Mutating an antibody Fv against TrpR like protein YerC/YecD

The target was the bacterial TrpR like protein YerC/YecD: MESYSSKLRSAEADALFDAILSLRSREECYRFFEDICTIAELKSIAQRWDVACKLDDGVTYQEIAQQLSASTATISRVNRCLSYGAGGYRLLLDRKRENEEGR

The starting Fv, with chains H: and L: each numbered sequentially and target residues left unprefixed, was: VH: QVQLVQSGPEVKKPGASVKVSCKASGYTFTRYPISWVRQAPGQGLEWLGWIYAKRGLTNYAQKFQGRVTMTTDTSTSTASMELRSLRSDDTAVYYCARDYGPVIPDTGRIAGSYFDPWGQGTLVTVSS VL: DIQMTQSPVSLSASVGDRVTITCRASQSIGLNLNWYQQKPGRAPKLLIYYASLLATGGPSRFSGRGSETEFSLTISSLQPEDFATYYCQQSFSEPWTFGQGTKLEIK

A model of the two together, with the target as the first chain:
């Protein structure tokens, strides 16, 4: 049963996500994302994920900015998505926590 | 397995205080806040506050400000909640629960909290 | 404080029925809505978090949907062990608040 219905759904987005779901390794992820992203885009996406992980660990904005050279604007944006977004960060961060607790 | 085991039932007179303890096991105690929720007989659920041992942070629902104190002992993985100046309408089952939301120190907020698991509950009866 | 209103307050249904319980928030809460099951004499148990994510080990017959102010919990094929009271809870703004509960009775 479908529980989440995005307002951004399109045939183009569905096709992209099907391609992403077909990736089988970290190496294949690097190959695909290096082709589809500029270097700046990929670094920005990776930074946002790292910021989400730090926020999830209770790290302060000041510490995150120092450790990741992230702007306060970036950190605040990620925090808003973590708290009020589509649940994508929560889904993957919860899986990450479960894996770290040996589950 | 993650477990929260609470202290036994209490009977108190009006004006007294009660302290309920909650011992956690099966997970990294300091990584998650503990929330406290109560349920009066035949009634719904009411949140009292949370405590986050990692940063020494608490946040109490305004209704309970001044009457509730939450503490932790990280050496025993135990959270405690003390409710003072008890009244008959404080009669309830008091639950602790692991709070699965991140604590954002800069805002003092748990982002997207949910409770899993819950302790078994502690009945506190306040009667003259 | 954000008020959470559940509907219906109680219902009776037969084993095998599809059952839907609704929850309305007094303001938009995005996806910050959880569902709990509580059996008599027992602690609540998480079923659904973030409106639609099934709790680990939860039965697949439970599903959640909704956003903003209107949410629902559906049991696709009611089982005898589903006799319980169900609570929604918002996690958008402190204090965290719960709906008044929906008691599900099996005919």
């Amino acid at each position: 049963m479908e529980s989440y219905s995005s307002k951004l759904r399109s045939a183009e987005a569905d096709a992209l996500f099907d391609a992403i779901l077909s990736l089988r390794s970290r190496e294949e992820c690097y190959r695909f994302f290096e082709d589809i992203c500029t270097i700046a885009e990929l670094k920005s996406i990776a930074q946002r994920w790292d910021v989400a992980c730090k926020l999830d660990d209770g790290v302060t904005y000041q510490e995150i900015a120092q450790q990741l050279s992230a702007s306060t604007a970036t950190i605040s944006r990620v925090n808003r998505c973590l708290s009020y977004g589509a649940g994508g960060y929560r889904l993957l961060l919860d899986r990450k926590r479960e894996n770290e607790e040996g589950r | 397995q993650v477990q929260l085991v609470q202290s036994g039932p209490e009977v108190k007179k009006p004006g007294a205080s009660v302290k309920v303890s909650c011992k956690a096991s099966g997970y990294t105690f300091t990584r998650y806040p503990i929330s406290w929720v109560r349920q009066a007989p035949g009634q719904g659920l009411e949140w009292l506050g949370w405590i986050y041992a990692k940063r020494g942070l608490t946040n109490y629902a305004q209704k309970f400000q001044g009457r509730v104190t939450m503490t932790t002992d990280t050496s025993t993985s135990t959270a405690s909640m003390e409710l003072r100046s008890l009244r008959s309408d404080d009669t309830a089952v008091y639950y602790c629960a692991r709070d699965y939301g991140p604590v954002i120190p800069d805002t003092g907020r748990i982002a997207g909290s949910y409770f899993d698991p819950w302790g078994q509950g502690t009945l506190v009866t306040v009667s003259s | 404080d954000i008020q959470m209103t559940q509907s219906p307050v109680s219902l009776s249904a037969s084993v095998g029925d599809r059952v839907t319980i609704t929850c309305r928030a007094s303001q938009s809460i995005g996806l910050n809505l959880n569902w709990y099951q509580q059996k008599p004499g027992r602690a609540p148990k998480l079923l659904i978090y973030y409106a639609s994510l099934l709790a680990t080990g939860g039965p697949s017959r439970f599903s959640g949907r909704g956003s903003e102010t209107e949410f629902s919990l559906t049991i696709s094929s009611l089982q005898p062990e589903d006799f319980a009271t169900y609570y929604c809870q918002q996690s958008f703004s402190e204090p965290w608040t719960f709906g008044q509960g929906t008691k599900l009775e099996i005919k």

All structures and outcomes here were predicted by computer and have not been tested experimentally.

The H:p.Ala111Val and L:p.Tyr49Leu variant was predicted to bind far less tightly than the starting Fv, the current lead. H:Ala111 had rested against the target's Ser83, and L:Tyr49 had grazed Asp94. Branched valine may have been too bulky, but the variant could not be placed reliably.

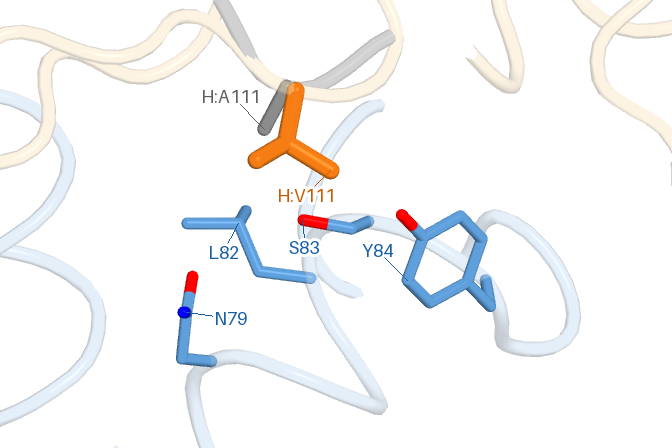
H:p.Ala111Val, overlaid on the earlier pose near Asn79, Leu82, Ser83 and Tyr84, with the old side chain gray, the new orange and target residues blue. Throughout, dashed lines are the polar contacts of just the one model drawn; the text follows the consensus of the predictions, so the two can differ.

Predicted binding after H:p.Ile104Arg and L:p.Leu31Tyr was weaker. H:Ile104 had nestled against Leu55 and Asn79, and L:Leu31 against Tyr4 and Ala86. Larger, more polar groups may have suited these patches poorly, though the new binding geometry was uncertain.

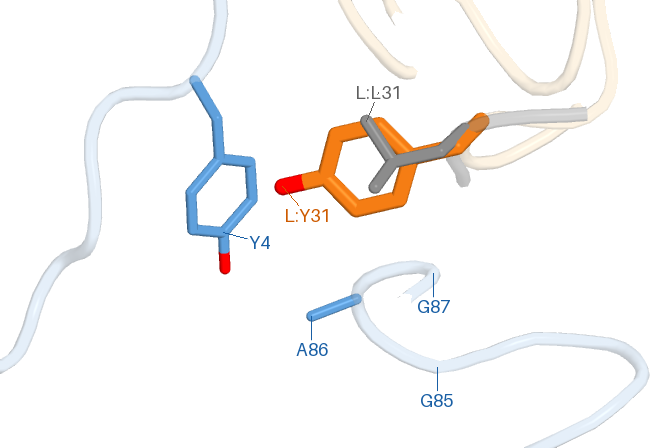
L:p.Leu31Tyr near Tyr4, Gly85, Ala86 and Gly87.

For this binder, H:p.Pro102Gly and H:p.Asp106Gly were expected to hinder binding severely. H:Pro102 had touched Asp56, while H:Asp106 had hydrogen-bonded to the Tyr61 backbone. No dependable pose emerged; two flexible glycines may have loosened CDR-H3.

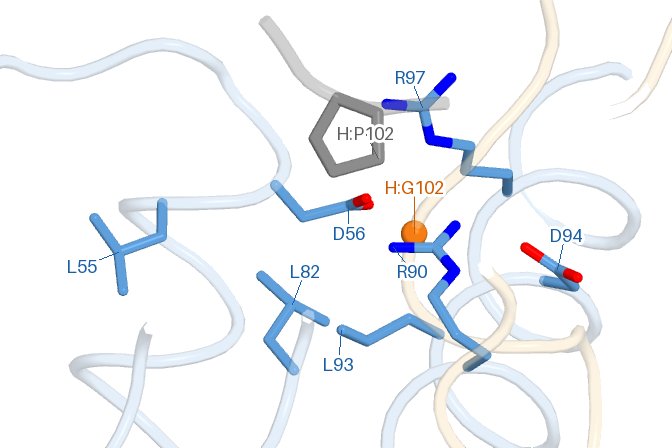
H:p.Pro102Gly, overlaid on the earlier pose near Asp56, Leu82 and Arg97.

The H:p.Tyr114His and L:p.Thr56His variant associated more readily in the model and became the current lead. H:His114 hydrogen-bonded to Arg90, whereas tyrosine had bonded to Asp94. L:His56 kept threonine's hydrogen bond to Glu98 and added packing against Glu98 and Arg103. Histidine can donate or accept hydrogen bonds, which may have suited this mixed-charge surface.

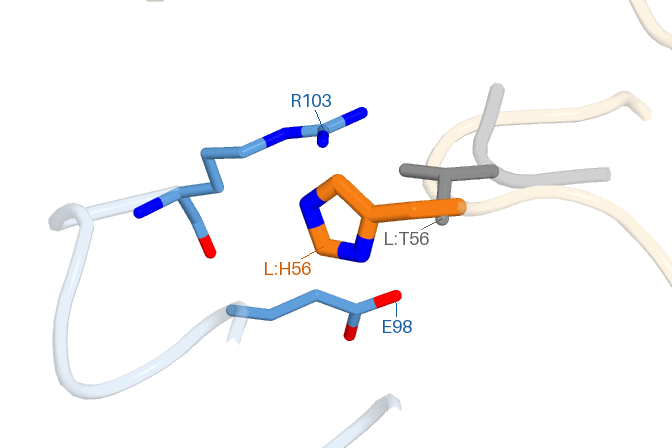
L:p.Thr56His beside Glu98 and Arg103.

The H:p.Tyr100Ser variant was predicted to bind less tightly than the current lead. The ring had lain against Asp94 and Arg97, whereas serine offered only a backbone hydrogen bond to Arg97. Small gains elsewhere apparently could not replace that aromatic surface.

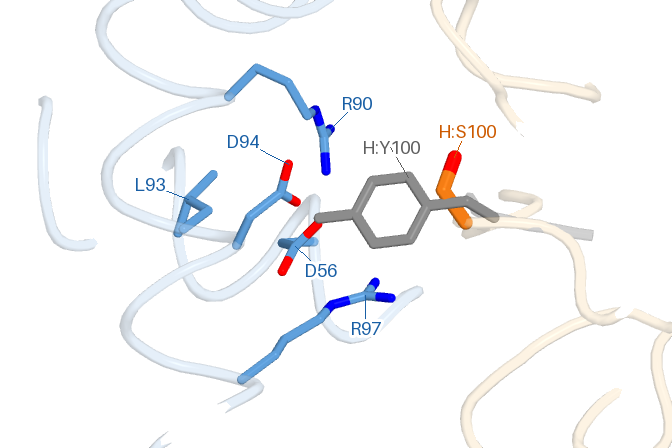
H:p.Tyr100Ser near Arg90, Asp94 and Arg97.

Computed binding after H:p.Arg55Asn and L:p.Leu31Phe was weaker. The shorter asparagine lost arginine's hydrogen bond to the Gly58 backbone, and L:Phe31 leaned on Tyr4 where leucine had met Ala86. Either change could have been responsible.

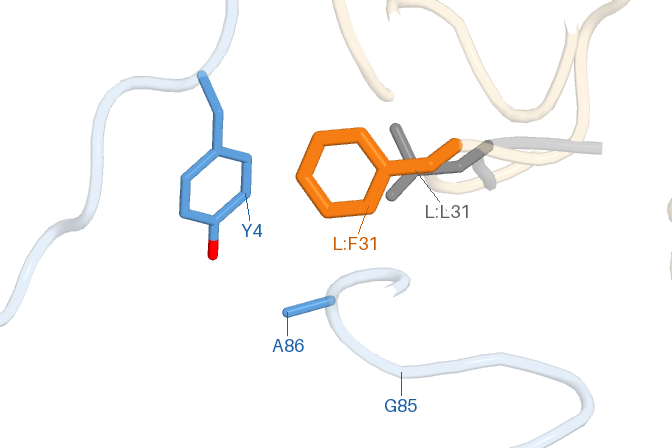
L:p.Leu31Phe near Tyr4, Gly85 and Ala86.

Together, H:p.Asp106Gly and H:p.Ala111Gly were predicted to be roughly binding-neutral. Position H:106 lost its contact with Tyr61, but H:Thr107 took it over. H:Gly111 formed a backbone hydrogen bond to Ser83, which alanine had only brushed. This suggested that the earlier double-glycine setback involved H:p.Pro102Gly.

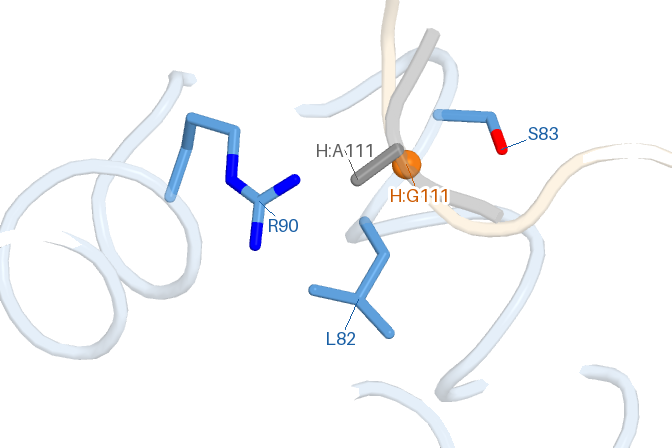
H:p.Ala111Gly near Leu82, Ser83 and Arg90.

The H:p.Tyr32Gly and H:p.Arg55Lys variant associated about as readily as the current lead in the model. H:Tyr32's packing on Arg97 and H:Arg55's bond to Gly58 both disappeared, while H:Tyr27 reached Glu101. Neither lost contact seemed essential, which cast suspicion on L:p.Leu31Phe in the earlier pair.

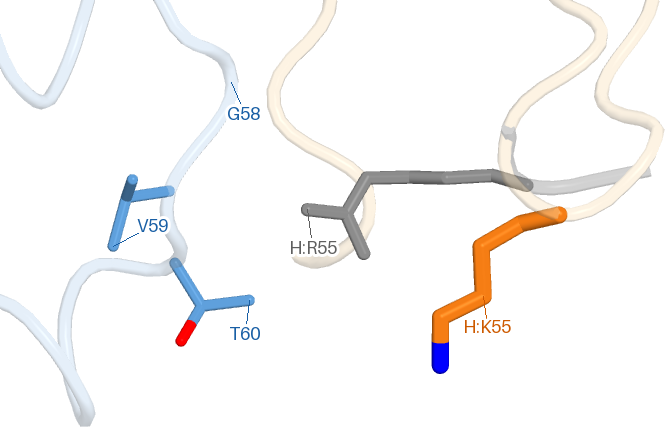
H:p.Arg55Lys near Gly58, Val59 and Thr60.

The H:p.Tyr52Trp variant was expected to bind more tightly and became the current lead. Tyrosine had made no lasting contact, but the larger indole reached Gly58. Glycine leaves its backbone exposed, probably giving the ring a flat surface to cover.

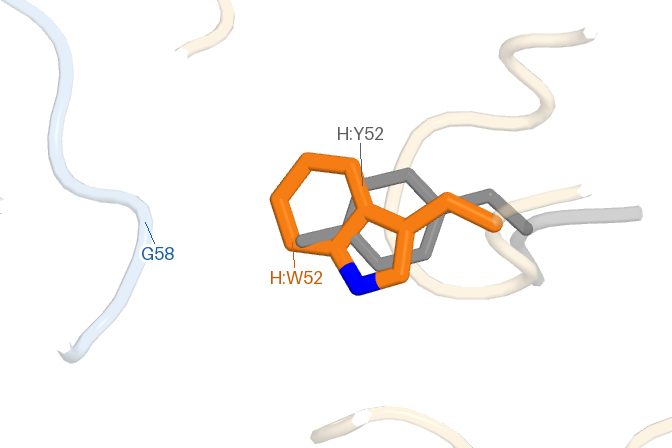
H:p.Tyr52Trp beside Gly58.

Predicted binding after H:p.Pro102Ala and L:p.Leu53Met was stronger, and both were carried forward. H:Ala102 preserved the contact with Asp56, while L:Met53 extended leucine's contact with Leu91 to Gly87 and Arg90. Nearby, H:Tyr100 left Asp94 and hydrogen-bonded to Glu101, and the H:Gly101 backbone bonded to Arg97. Methionine's reach or a relaxed CDR-H3 could have supplied the gain.

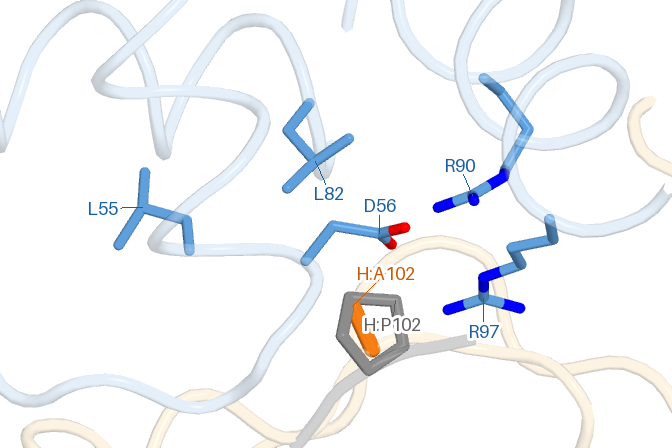
H:p.Pro102Ala near Leu55, Asp56 and Arg97.

For this binder, H:p.Asp106Phe and L:p.His56Tyr hindered modelled binding greatly. H:Phe106 still touched Tyr61 but lacked aspartate's hydrogen bond to its backbone. L:Tyr56 traded the Glu98 hydrogen bond for one to the Arg103 backbone, and H:Tyr100 lost its bond to Glu101. Since glycine had been tolerated at H:106, added bulk or the lost glutamate bonds seemed likelier causes than aspartate's absence.

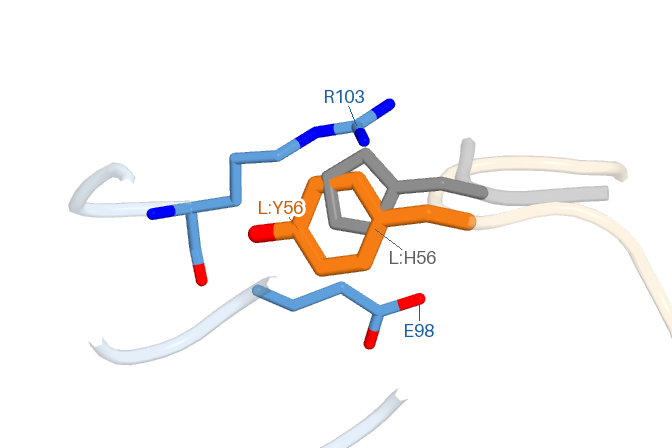
L:p.His56Tyr beside Glu98 and Arg103.

The H:p.Arg31Tyr and L:p.Leu31Pro variant was predicted to associate far less readily. H:Arg31 had formed salt bridges with Asp56, Asp57 and Glu101, all lost with neutral tyrosine. L:Pro31 kept Ala86 but released Tyr4, and neighbouring L:Asn32 lost its hydrogen bond to Ser83.

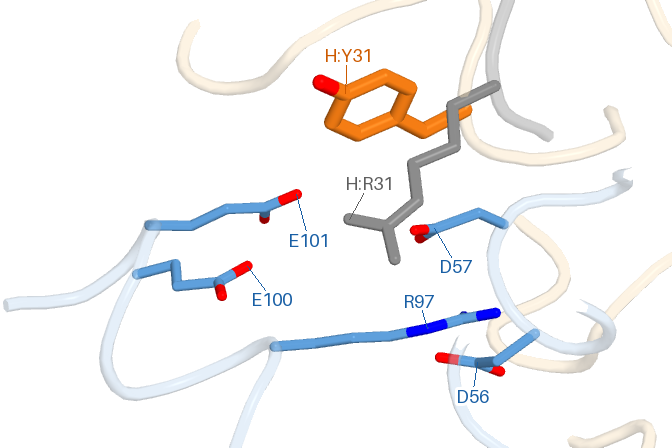
H:p.Arg31Tyr near Asp56, Asp57, Arg97 and Glu101.

The H:p.Arg31Tyr and H:p.Arg109Met variant was expected to bind far less tightly. The same salt bridges vanished, and methionine could not replace H:Arg109's hydrogen bond to Tyr84. Two large losses sharing H:p.Arg31Tyr suggested that the acidic cluster needed a positive partner, although that mutation was never tested alone.

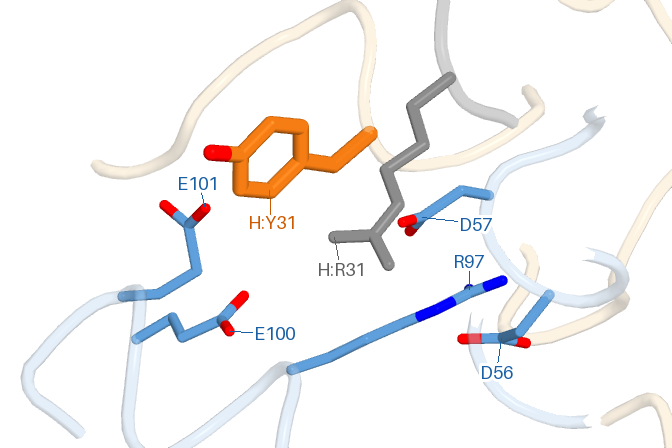
H:p.Arg31Tyr near Asp56, Asp57, Glu100 and Glu101.

Computed binding after L:p.Leu31Ile and L:p.Tyr50Asp was far weaker. Isoleucine only skimmed the loop from Gly85 to Gly87, giving up leucine's hold on Tyr4 and Ala86. L:Tyr50 had covered both glycines and hydrogen-bonded to the Gly85 backbone, whereas aspartate merely grazed Arg90. This loop apparently favored close cover over added charge.

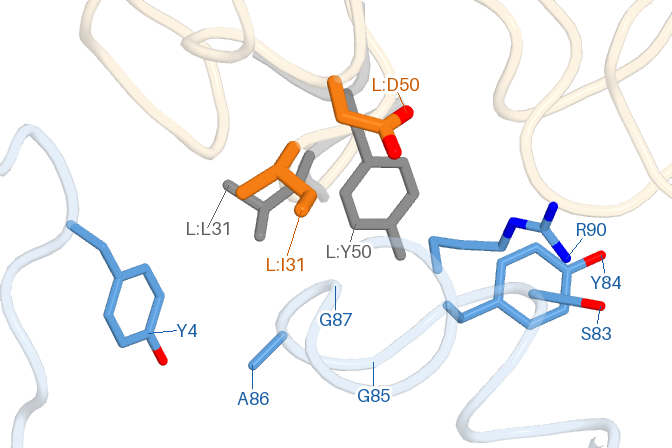
L:p.Tyr50Asp and L:p.Leu31Ile near Tyr4, Gly85, Ala86, Gly87 and Arg90.

The framework mutation L:p.Tyr49Trp was predicted to be about binding-neutral. Tryptophan kept the packing on Asp94 and reached Arg90, but lost tyrosine's hydrogen bond to Asp94, while L:Met53 withdrew from Arg90. Gains and losses appeared to cancel.

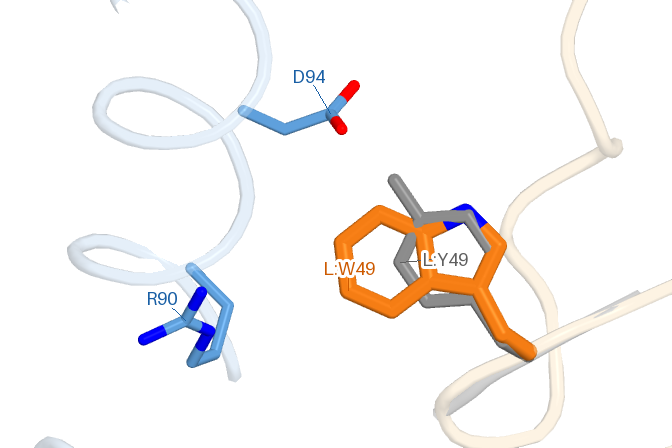
L:p.Tyr49Trp beside Arg90 and Asp94.

The L:p.Met53Ile and L:p.His56Thr variant was modelled as associating about as readily as the current lead. Isoleucine retained only Leu91, and threonine kept the Glu98 hydrogen bond but left Arg103. H:His114 and H:Asp116 engaged Arg103 instead, perhaps compensating. The earlier paired gains may therefore have owed more to their heavy-chain mutations.

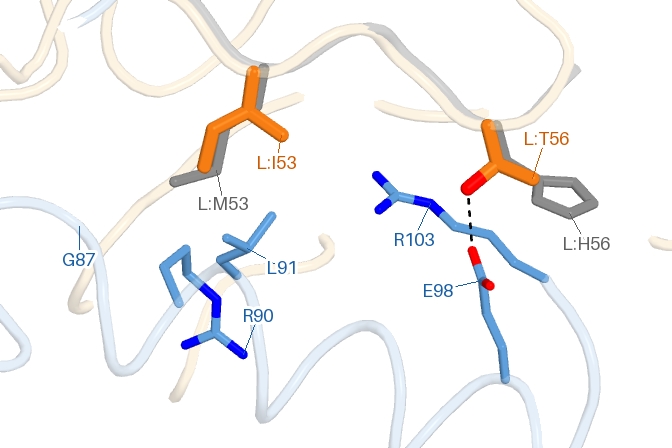
L:p.Met53Ile and L:p.His56Thr near Gly87, Arg90, Leu91, Glu98 and Arg103.

Predicted binding after H:p.Asp116Val and L:p.Asn32Ser was about the same. Neither residue at H:116 held the target steadily. The shorter L:Ser32 lost asparagine's hydrogen bond to the Ser83 backbone, apparently at little cost.

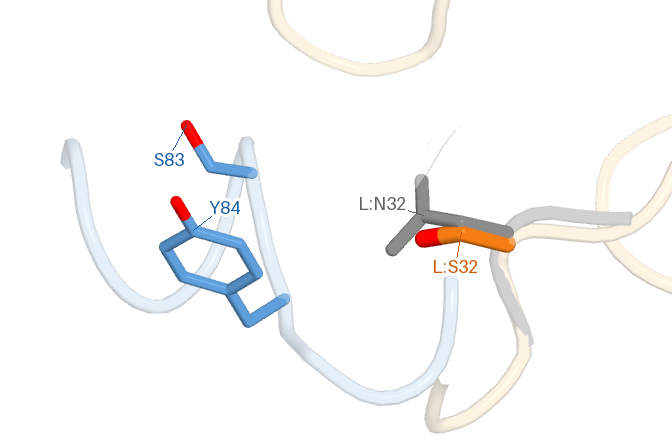
L:p.Asn32Ser beside Ser83 and Tyr84.

The best design carried H:p.Tyr52Trp, H:p.Pro102Ala, H:p.Tyr114His, L:p.Leu53Met and L:p.Thr56His. It had a confidently modelled interface and was predicted to bind far better than the starting Fv, although H:His114 no longer made a steady contact.

Its sequence was: VH: QVQLVQSGPEVKKPGASVKVSCKASGYTFTRYPISWVRQAPGQGLEWLGWIWAKRGLTNYAQKFQGRVTMTTDTSTSTASMELRSLRSDDTAVYYCARDYGAVIPDTGRIAGSHFDPWGQGTLVTVSS VL: DIQMTQSPVSLSASVGDRVTITCRASQSIGLNLNWYQQKPGRAPKLLIYYASMLAHGGPSRFSGRGSETEFSLTISSLQPEDFATYYCQQSFSEPWTFGQGTKLEIK

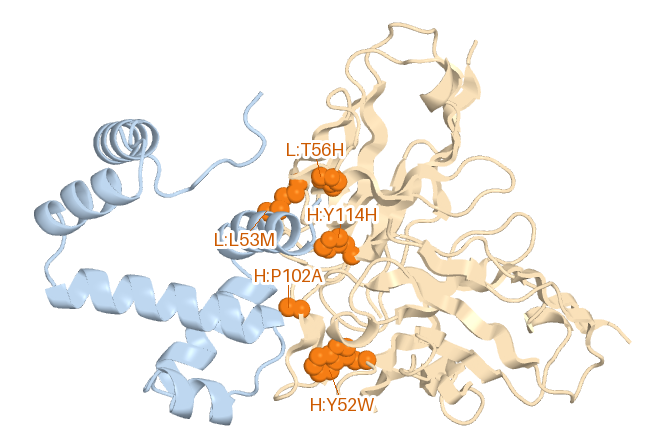
The final complex, with the target pale blue, the binder pale orange and side chains differing from the start as orange spheres.

Overall, the predictions favored arginine at H:31 facing Asp56, Asp57 and Glu101, tyrosine at H:100 against Arg97, and tryptophan at H:52 over Gly58. Single mutations supported only the latter two. Paired mutations pointed to leucine at L:31 and tyrosine at L:50 over the Gly85 to Gly87 loop, isoleucine at H:104 against Leu55, and alanine at H:102 beside Asp56. They also favored a small residue at H:111, an aliphatic one at L:53 against Leu91, histidine at H:114, and histidine or threonine at L:56 bonding to Glu98. Tyrosine and tryptophan served equally at L:49.

The predictions argued against shrinking H:Tyr100 and, less directly, against neutralizing H:Arg31, replacing L:Leu31, putting charge at H:104 or L:50, adding bulk at H:106 or H:111, and placing glycine at both H:102 and H:106.